Biochemist: Our target is a UspA domain-containing protein from Streptomyces, a member of the universal stress protein family, and the sequence here may cover only one of its domains. The binder is a 68-residue minibinder.
Target sequence: MEREIITGADRVVVGVDARDPAGEALEFAFSAARQNGALLHAVHTWRLPESSGCLPWPVPEETRATWEDHEVQLLSDALRPWREKYPGVEVLADVVLLPTADALAHASAHAALVVLGRSSEDTLLALVRQAHCPVVVVPS
Starting binder sequence: SIKIVLALEIEINGESYYVLLTRDKGKYYVFIFFKKNGKFIIIALPLDSKFDEEEIIEEVKKVIKLIQ

Predicted structure:
Amino acid sequence: MEREIITGADRVVVGVDARDPAGEALEFAFSAARQNGALLHAVHTWRLPESSGCLPWPVPEETRATWEDHEVQLLSDALRPWREKYPGVEVLADVVLLPTADALAHASAHAALVVLGRSSEDTLLALVRQAHCPVVVVPS
Amino acid sequence: SIKIVLALEIEINGESYYVLLTRDKGKYYVFIFFKKNGKFIIIALPLDSKFDEEEIIEEVKKVIKLIQ
Repeated sequence: MEREIITGADRVVVGVDARDPAGEALEFAFSAARQNGALLHAVHTWRLPESSGCLPWPVPEETRATWEDHEVQLLSDALRPWREKYPGVEVLADVVLLPTADALAHASAHAALVVLGRSSEDTLLALVRQAHCPVVVVPS
Repeated sequence: SIKIVLALEIEINGESYYVLLTRDKGKYYVFIFFKKNGKFIIIALPLDSKFDEEEIIEEVKKVIKLIQ
């Protein structure tokens, strides 16, 4: 199969740790999205709190929804200064209950680029092996 | 383990890009190393097959166009 880099109006995906946003990666992703007239797909991954795994009982849906709402707020707050700096960039903010490499690899199928900053080597390798587009690593 | 198959240095519009073609578990990847605004950037590009030097240069140019 031949591989093509998709360009133009495709998405730019950026992996965001909403608790510790990497400003350099966000700047890169927003700038690339603006340059290409692309939608910025900001992906924040999260996991259930450690306490939820102490018992075999599933977490009640209302409790999970409360935790997810908090993650949505964290991502919104992390993105706010960048949306103000780049007001012409359309943003899709997405919180995902998956490992980071899996979430970004899935998003890469509809993206021209996936951008991330600081991440573990295991996460980077897993993403690169699964990705459907170029992966840009912006060190801090 | 990752094996380096080919290493190139490419100049595009006066800027230098260091490019590695690598192989890992039967799959090929291109890694692009360059400096932008004082920061070193790494781009990993998965490939469907082994590319020759001319194919690699063309793919690098396409990617760099997205991030100018």
What does the site look like, and how far can we trust what we say about it?

Structural biologist: Everything here, structures and binding effects alike, is computed, not measured. The site centers on a greasy target strand, Val135 to Val137, flanked by loop residues such as Pro134 and Pro139. Beside it lie helix residues: Glu24, Phe28, Gln35 and Asn36, plus Val128 and Arg129. The binder lays its strand 4 along the target strand, with backbone hydrogen bonds from Ile42 to the target's Val137 and from Ala44 to its Val135. Helix 1 of the binder covers Phe28, Pro134 and Leu113 of the target. At the edges, binder Asp24 pairs with the target's Arg129, and binder Lys39 with its Glu24.

Biochemist: The first trial combines I42L on strand 4 with I67V near the end of helix 1. Ile42 holds its backbone bond to the target's Val137, and Ile67 rests against the target's Phe28. What happens?

Structural biologist: Predicted binding is essentially unchanged, so the starting design remains the best design so far. Leu42 keeps the backbone bond and adds side-chain contact with the target's Val137, while Val67 still reaches Phe28. Both positions stay hydrophobic, which probably explains the tie.

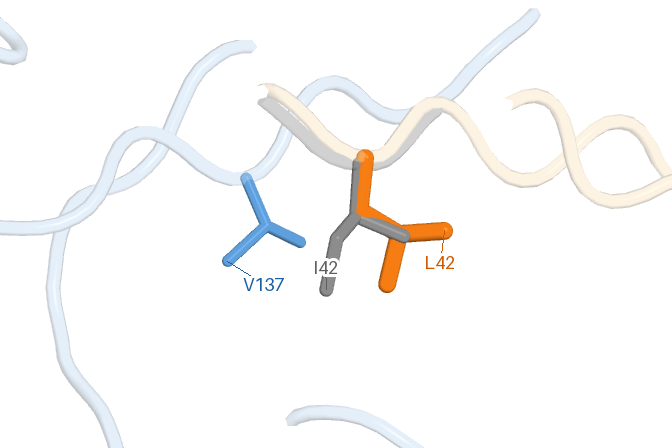
I42L on the binder beside the target's Val137, with the old side chain in gray, the new one in orange and the target residue in blue. Dashes in these pictures mark polar contacts in a single prediction; the discussion ignores those that don't recur across predictions.

Biochemist: The next trial keeps I42L but pairs it with I67S, again starting from Ile42 on the target's Val137 and Ile67 on its Phe28.

Structural biologist: This one is predicted to bind far worse, and it isn't carried forward. Ser67 still touches the target's Phe28, but binder residues 65 and 66 lose their backbone bonds to Gln35, and Leu66 comes off Leu113. Since I42L is common to both trials, the difference comes from Ser rather than Val at 67. A small polar side chain is likely a poor cover for a greasy ring.

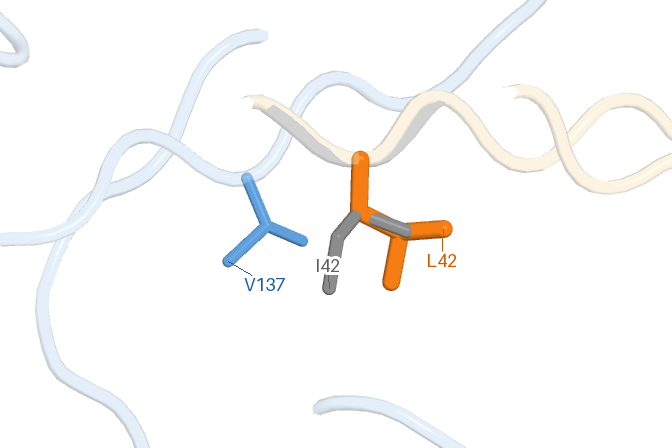
I42L in the second pairing, shown with the target's Val137.

Biochemist: Now F40P and I42F, both on strand 4. Phe40 only grazes the target's Pro139, and Ile42 has its backbone bond to Val137.

Structural biologist: The modelled interface neither improves nor deteriorates noticeably, and the best design so far stands. Pro40 makes the same glancing contact. Phe42 keeps the backbone bond and now touches the target's Leu124 and Val137. The added hydrophobic contact brings no predicted gain, and the contacts don't say why.

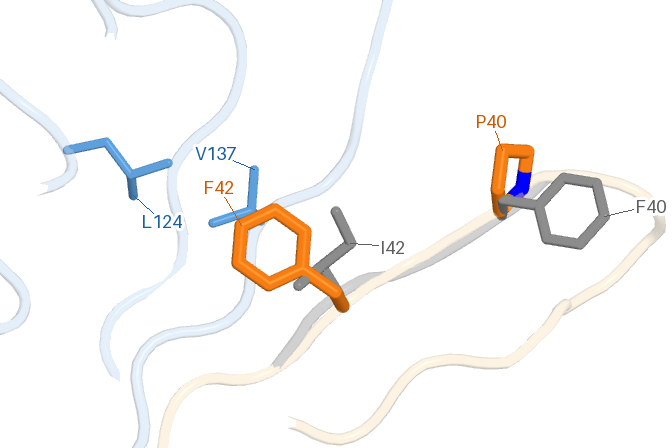
F40P and I42F on the binder, with Leu124 and Val137 of the target.

Biochemist: Next come I41Q and A44S. Ile41 sits against the target's Phe28 and Val138; Ala44 touches Val128 and shares a backbone bond with Val135.

Structural biologist: In silico, the pair underperforms by a wide margin and is dropped. Gln41 has only slight contact with the target's Phe28 and Val137, whereas Ser44 keeps both of its predecessor's interactions. On the helix side, Leu66 loses Leu113 and Gln68 loses its backbone bond to Gln35. A polar side chain at 41 probably suits this greasy patch badly, though the trial can't separate the two mutations.

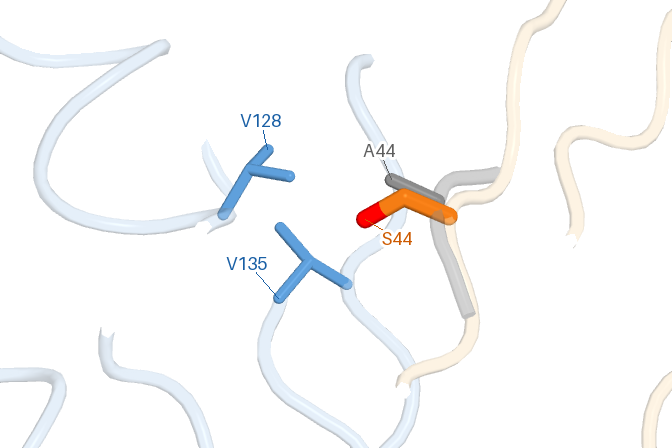
A44S on the binder, next to the target's Val128 and Val135.

Biochemist: What about F40L with K65S? Phe40 is the residue grazing the target's Pro139, and Lys65, on helix 1, offers a backbone bond to Gln35.

Structural biologist: The modelled interface improves, so Leu40 and Ser65 are carried into the best design so far. Leu40 touches Pro139 as lightly as Phe40 did, and Ser65 retains the backbone bond. The one new contact is from a neighbor, binder Lys39, which now rests on the target's Pro139. That is a thin explanation for the gain, and neither mutation can claim it alone.

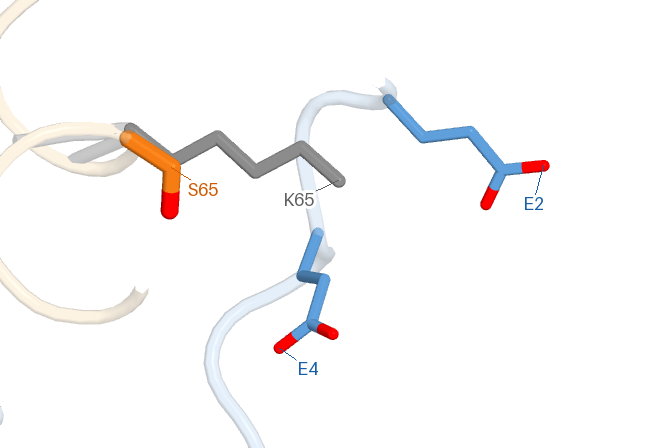
K65S on the binder, with Glu2 and Glu4 of the target.

Biochemist: The following trial brings Y29M and A44K. Tyr29, on strand 3, lies against the target's Val128 and Arg129, and Ala44 has its contact with Val128 and its backbone bond to Val135.

Structural biologist: A large predicted loss; the best design so far is unchanged. Met29 keeps Val128 but not Arg129. Lys44 holds on to both of Ala44's interactions. Elsewhere, Asp24 loses its salt bridge with the target's Arg129, and Lys39 leaves Pro139. Losing that charge pair likely contributes, but which mutation causes it is open.

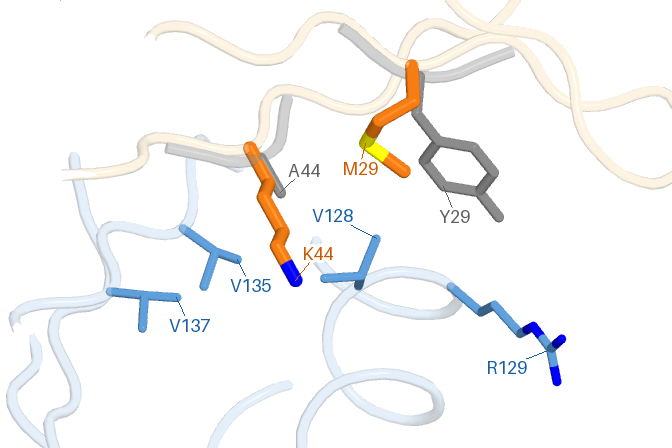
Y29M and A44K on the binder, with the target's Val128, Arg129, Val135 and Val137.

Biochemist: Then I41E and P46W, both on strand 4. In the current model Ile41 packs against the target's Val138, and Pro46 against its Ala131.

Structural biologist: The pair is predicted to impair binding severely, so it goes no further. The prediction doesn't settle on a trustworthy bound arrangement, so there are no new contacts to read. Placing a negative charge where Ile41 met a hydrophobic residue is a plausible cause, but the bulky Trp46 could matter too.

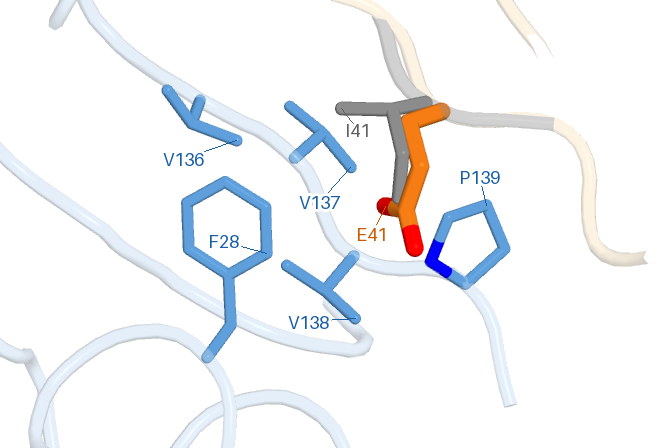
I41E on the binder, with target residues Phe28, Val136, Val137, Val138 and Pro139.

Biochemist: Position 46 comes up again, with P46K, alongside K62R on helix 1. Pro46 touches the target's Ala131; Lys62 has no lasting contact with the target.

Structural biologist: This pair outperforms the best design so far in silico and replaces it. The side chain of Lys46 forms a hydrogen bond to the backbone of the target's Arg129 and lies against that residue, while Arg62 merely brushes Pro134. The new hydrogen bond, which proline's side chain can't make, is the likelier source of the gain, though the two mutations are never tested apart.

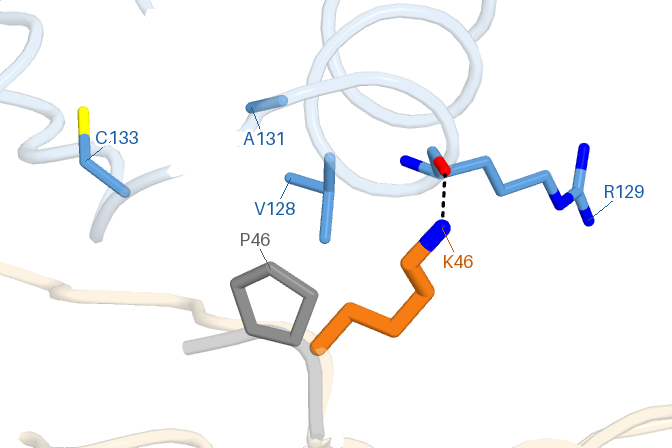
P46K on the binder, with Val128, Arg129, Ala131 and Cys133 of the target.

Biochemist: Now the charged edge: D24R and K39Y. Asp24 forms a salt bridge with the target's Arg129. Lys39 pairs with Glu24, touches Pro139 and bonds to the backbone of Ser140.

Structural biologist: Predicted binding worsens, and the best design so far holds its place. Arg24 puts one positive charge near another, the target's Arg129, and binder Tyr29 loses contact with that residue. Tyr39 still hydrogen-bonds to the target's Glu24 but gives up Pro139 and Ser140. Two salt bridges disappear together, which fits the loss without dividing the blame.

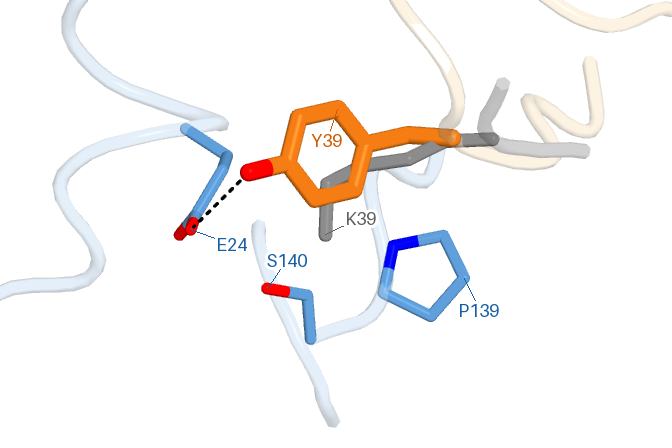
K39Y on the binder, with the target's Glu24, Pro139 and Ser140.

Biochemist: Position 39 again, this time K39H, together with S65Q. Lys39 has the same three partners, and Ser65 gives its backbone bond to the target's Gln35.

Structural biologist: It is predicted to bind worse, so Lys39 and Ser65 stay. Gln65 preserves the backbone bond. His39 keeps a hydrogen bond to the target's Glu24 but, like Tyr39, no longer reaches Pro139 or Ser140. The shorter reach of His compared with Lys is a reasonable suspect, with S65Q not excluded.

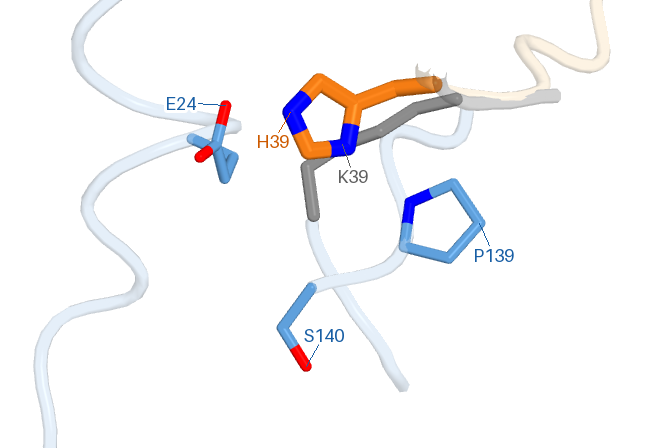
K39H on the binder, with Glu24, Pro139 and Ser140 of the target.

Biochemist: Next, I41L and I43E. Ile41 now packs on the target's Phe28, and Ile43 on its Val136.

Structural biologist: The predicted loss is large, and the pair is set aside. Again the model gives no bound arrangement firm enough to describe. I41L is a mild change between hydrophobic residues, so the charge of Glu43 facing a greasy strand is the likelier problem. That remains an inference, because the two are not separated.

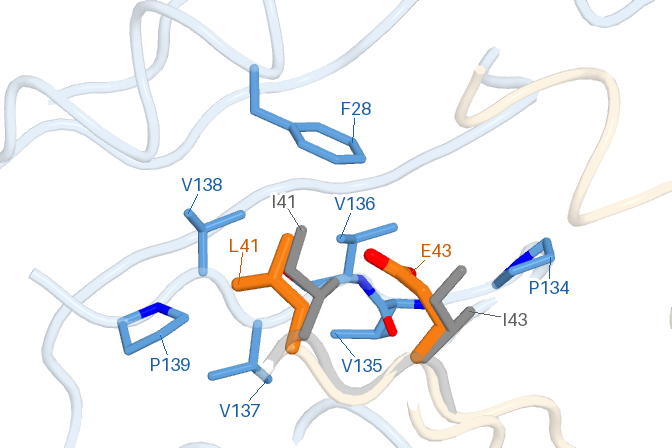
I41L and I43E laid onto the earlier design's pose, with target residues Phe28, Pro134 to Val138, and Pro139.

Biochemist: A44V and L45A are next. Ala44 touches the target's Val128 and bonds through its backbone to Val135; Leu45 sits on Pro134.

Structural biologist: No meaningful change is predicted, and the best design so far remains as it was. Val44 keeps both interactions, and Ala45 still meets the target's Pro134. Both new residues are small and hydrophobic, which probably lets the strand sit as before.

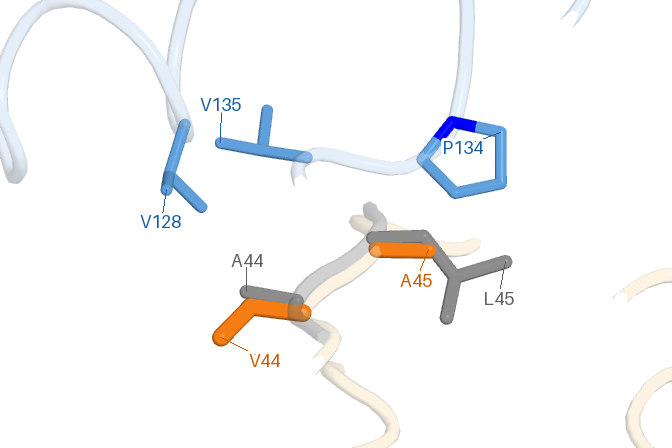
A44V and L45A on the binder, with Val128, Pro134 and Val135 of the target.

Biochemist: Then I41E returns, now with I42Q. Ile41 covers the target's Phe28, and Ile42 has its backbone bond to Val137.

Structural biologist: The modelled interface deteriorates badly, and neither mutation is kept. No reliable bound arrangement emerges, so the new contacts can't be stated. Two neighboring hydrophobic residues have become polar or charged, a likely mismatch with this greasy surface.

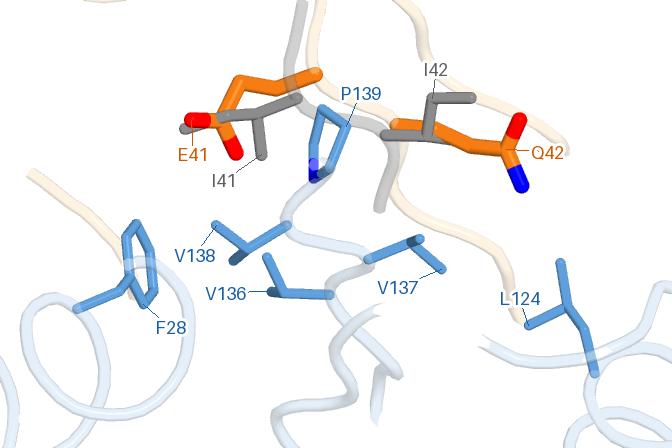
I41E and I42Q on the binder, with the target's Phe28, Leu124, Val136, Val137, Val138 and Pro139.

Biochemist: What of L40A and K46R? Leu40 lightly touches the target's Val137 and Pro139, while Lys46 bonds to the backbone of Arg129 and rests on that residue.

Structural biologist: The result is a tie, and Leu40 and Lys46 are retained. Ala40 makes the same faint contacts. The side chain of Arg46 hydrogen-bonds to the backbone of the target's Val128, Arg129 and Ala131, although Lys39 loses its packing on Glu24. Arg, also long and positively charged, seems able to do Lys46's job.

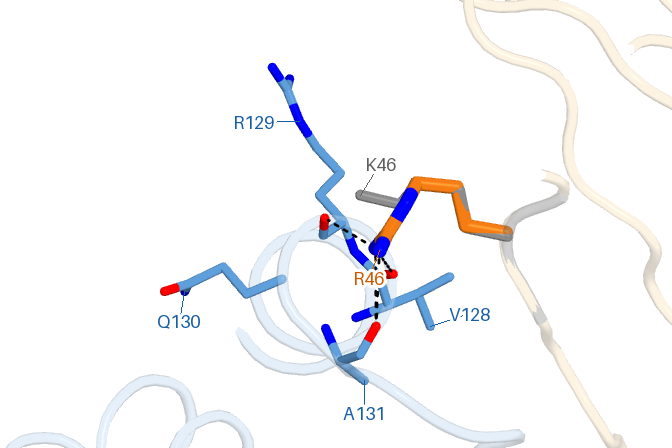
K46R on the binder, with target residues Val128, Arg129, Gln130 and Ala131.

Biochemist: The next pair is K39V and V63S. Lys39 has its salt bridge to the target's Glu24 and its contacts with Pro139 and Ser140; Val63, on helix 1, packs on Pro134.

Structural biologist: The pair underperforms in silico, and the best design so far is unaltered. Val39 touches Glu24 but can't form a salt bridge, and Ser63 has no lasting contact. Ile43, Ser65 and Leu66 also lose interactions with the target's Val136, Gln35 and Leu113, respectively. New contacts from Ile2 and Leu40 don't make up for this. The missing charge pair probably hurts, but V63S may share the blame.

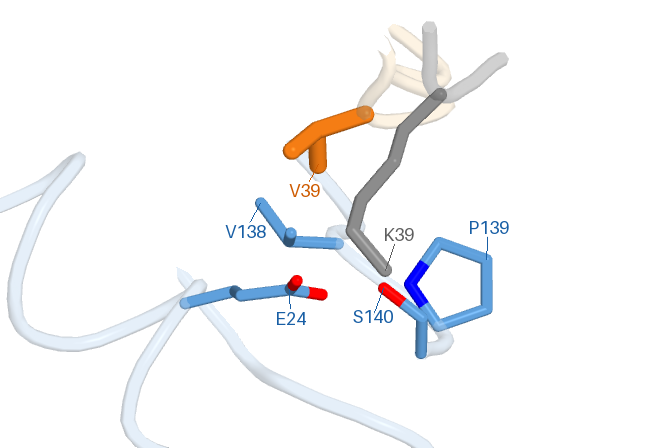
K39V on the binder, with Glu24, Val138, Pro139 and Ser140 of the target.

Biochemist: Now D24Q with L66F. Asp24 holds the salt bridge to the target's Arg129. Leu66 packs on Leu113 and gives backbone bonds to Gln35 and Asn36.

Structural biologist: A predicted loss, so both original residues stay. Phe66 touches more of the target, adding Val12 and Ala112, but its backbone bond to Gln35 is gone. Gln24 makes no steady contact. Gln carries no charge to pair with Arg129, which may outweigh the extra packing, though the mutations can't be judged singly.

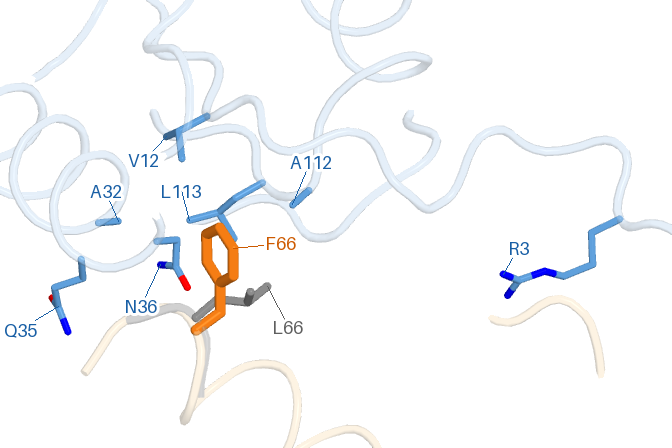
L66F on the binder, with the target's Arg3, Val12, Ala32, Gln35, Asn36, Ala112 and Leu113.

Biochemist: Next is L21Y on strand 2, with I67V on the helix. Leu21 has no steady contact with the target, and Ile67 packs on Phe28.

Structural biologist: Predicted binding stays level, and the best design so far is kept. Tyr21 remains clear of the target, while Val67 holds Phe28 and also meets Leu113. Val is a little smaller than Ile but equally greasy, which likely explains why it is tolerated here as well.

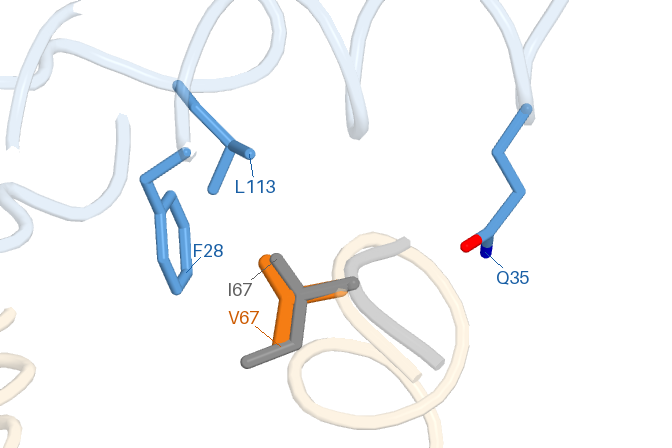
I67V on the binder, with Phe28, Gln35 and Leu113 of the target.

Biochemist: And I42W with I43W? Ile42 forms its backbone bond with the target's Val137, and Ile43 packs on Val136.

Structural biologist: This is predicted to impair binding heavily, and it is rejected. The model yields no dependable bound arrangement. Two large aromatic side chains in a row are probably too bulky for a strand lying so close to the target, but one alone might behave differently.

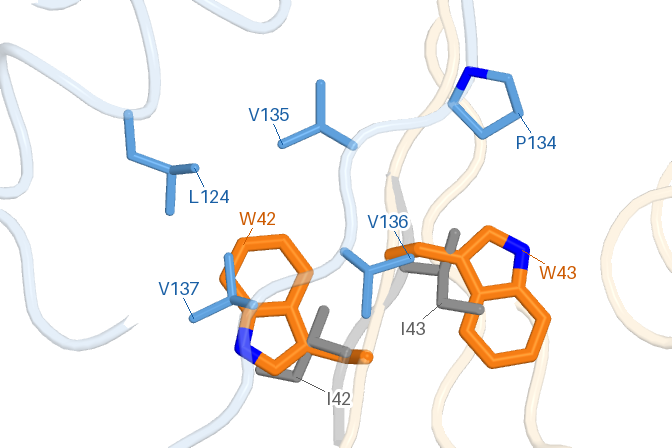
I42W and I43W on the binder, with the target's Leu124, Pro134, Val135, Val136 and Val137.

Biochemist: Which design comes out on top, then?

Structural biologist: The one carrying F40L, K65S, P46K and K62R, which is predicted to bind better than the starting design.
Final binder sequence: SIKIVLALEIEINGESYYVLLTRDKGKYYVFIFFKKNGKLIIIALKLDSKFDEEEIIEEVKRVISLIQ

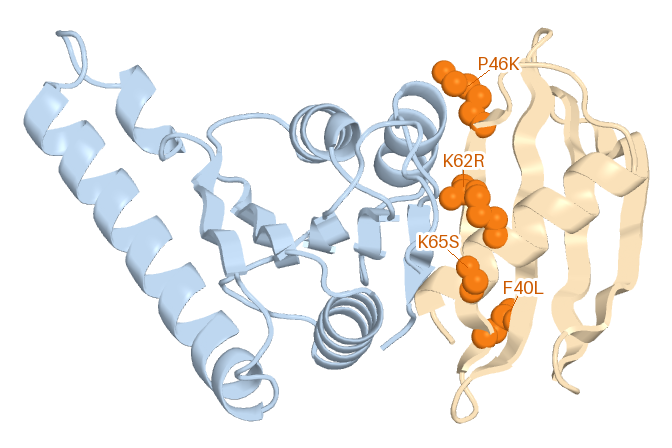
The whole final complex, with the target in pale blue, the binder in pale orange and the side chains that differ from the start as orange spheres.

Biochemist: So what does this target want from a binder?

Structural biologist: The predictions favor a greasy strand laid along the target's Val135 to Val137. Position 41 should stay hydrophobic: Gln or Glu there appears in three heavy losses, each with a different partner. Position 42 accepts Leu or Phe, but the pairs with Gln or Trp fail. Ile is the safe choice at 43, since Glu and Trp both occur in failed pairs. Position 44 suits a small hydrophobic residue, Ala or Val; Ser and Lys appear only in poor pairs, so their own effect is uncertain.

Biochemist: And around that strand?

Structural biologist: On the helix, keep Ile or Val at 67 to cover the target's Phe28, and avoid Ser. Val63 and Leu66 look worth keeping, though their replacements were tested only alongside other changes. At the edges, the predictions favor Asp24 facing the target's Arg129 and Lys39 facing its Glu24. Every replacement tried at either position came with a loss, always in a pair. A long, positively charged residue at 46, Lys or Arg, can bond to the target's backbone near Arg129. Position 40 matters little, as Pro, Leu and Ala all make only faint contact. Whether any of these designs really binds is still unknown.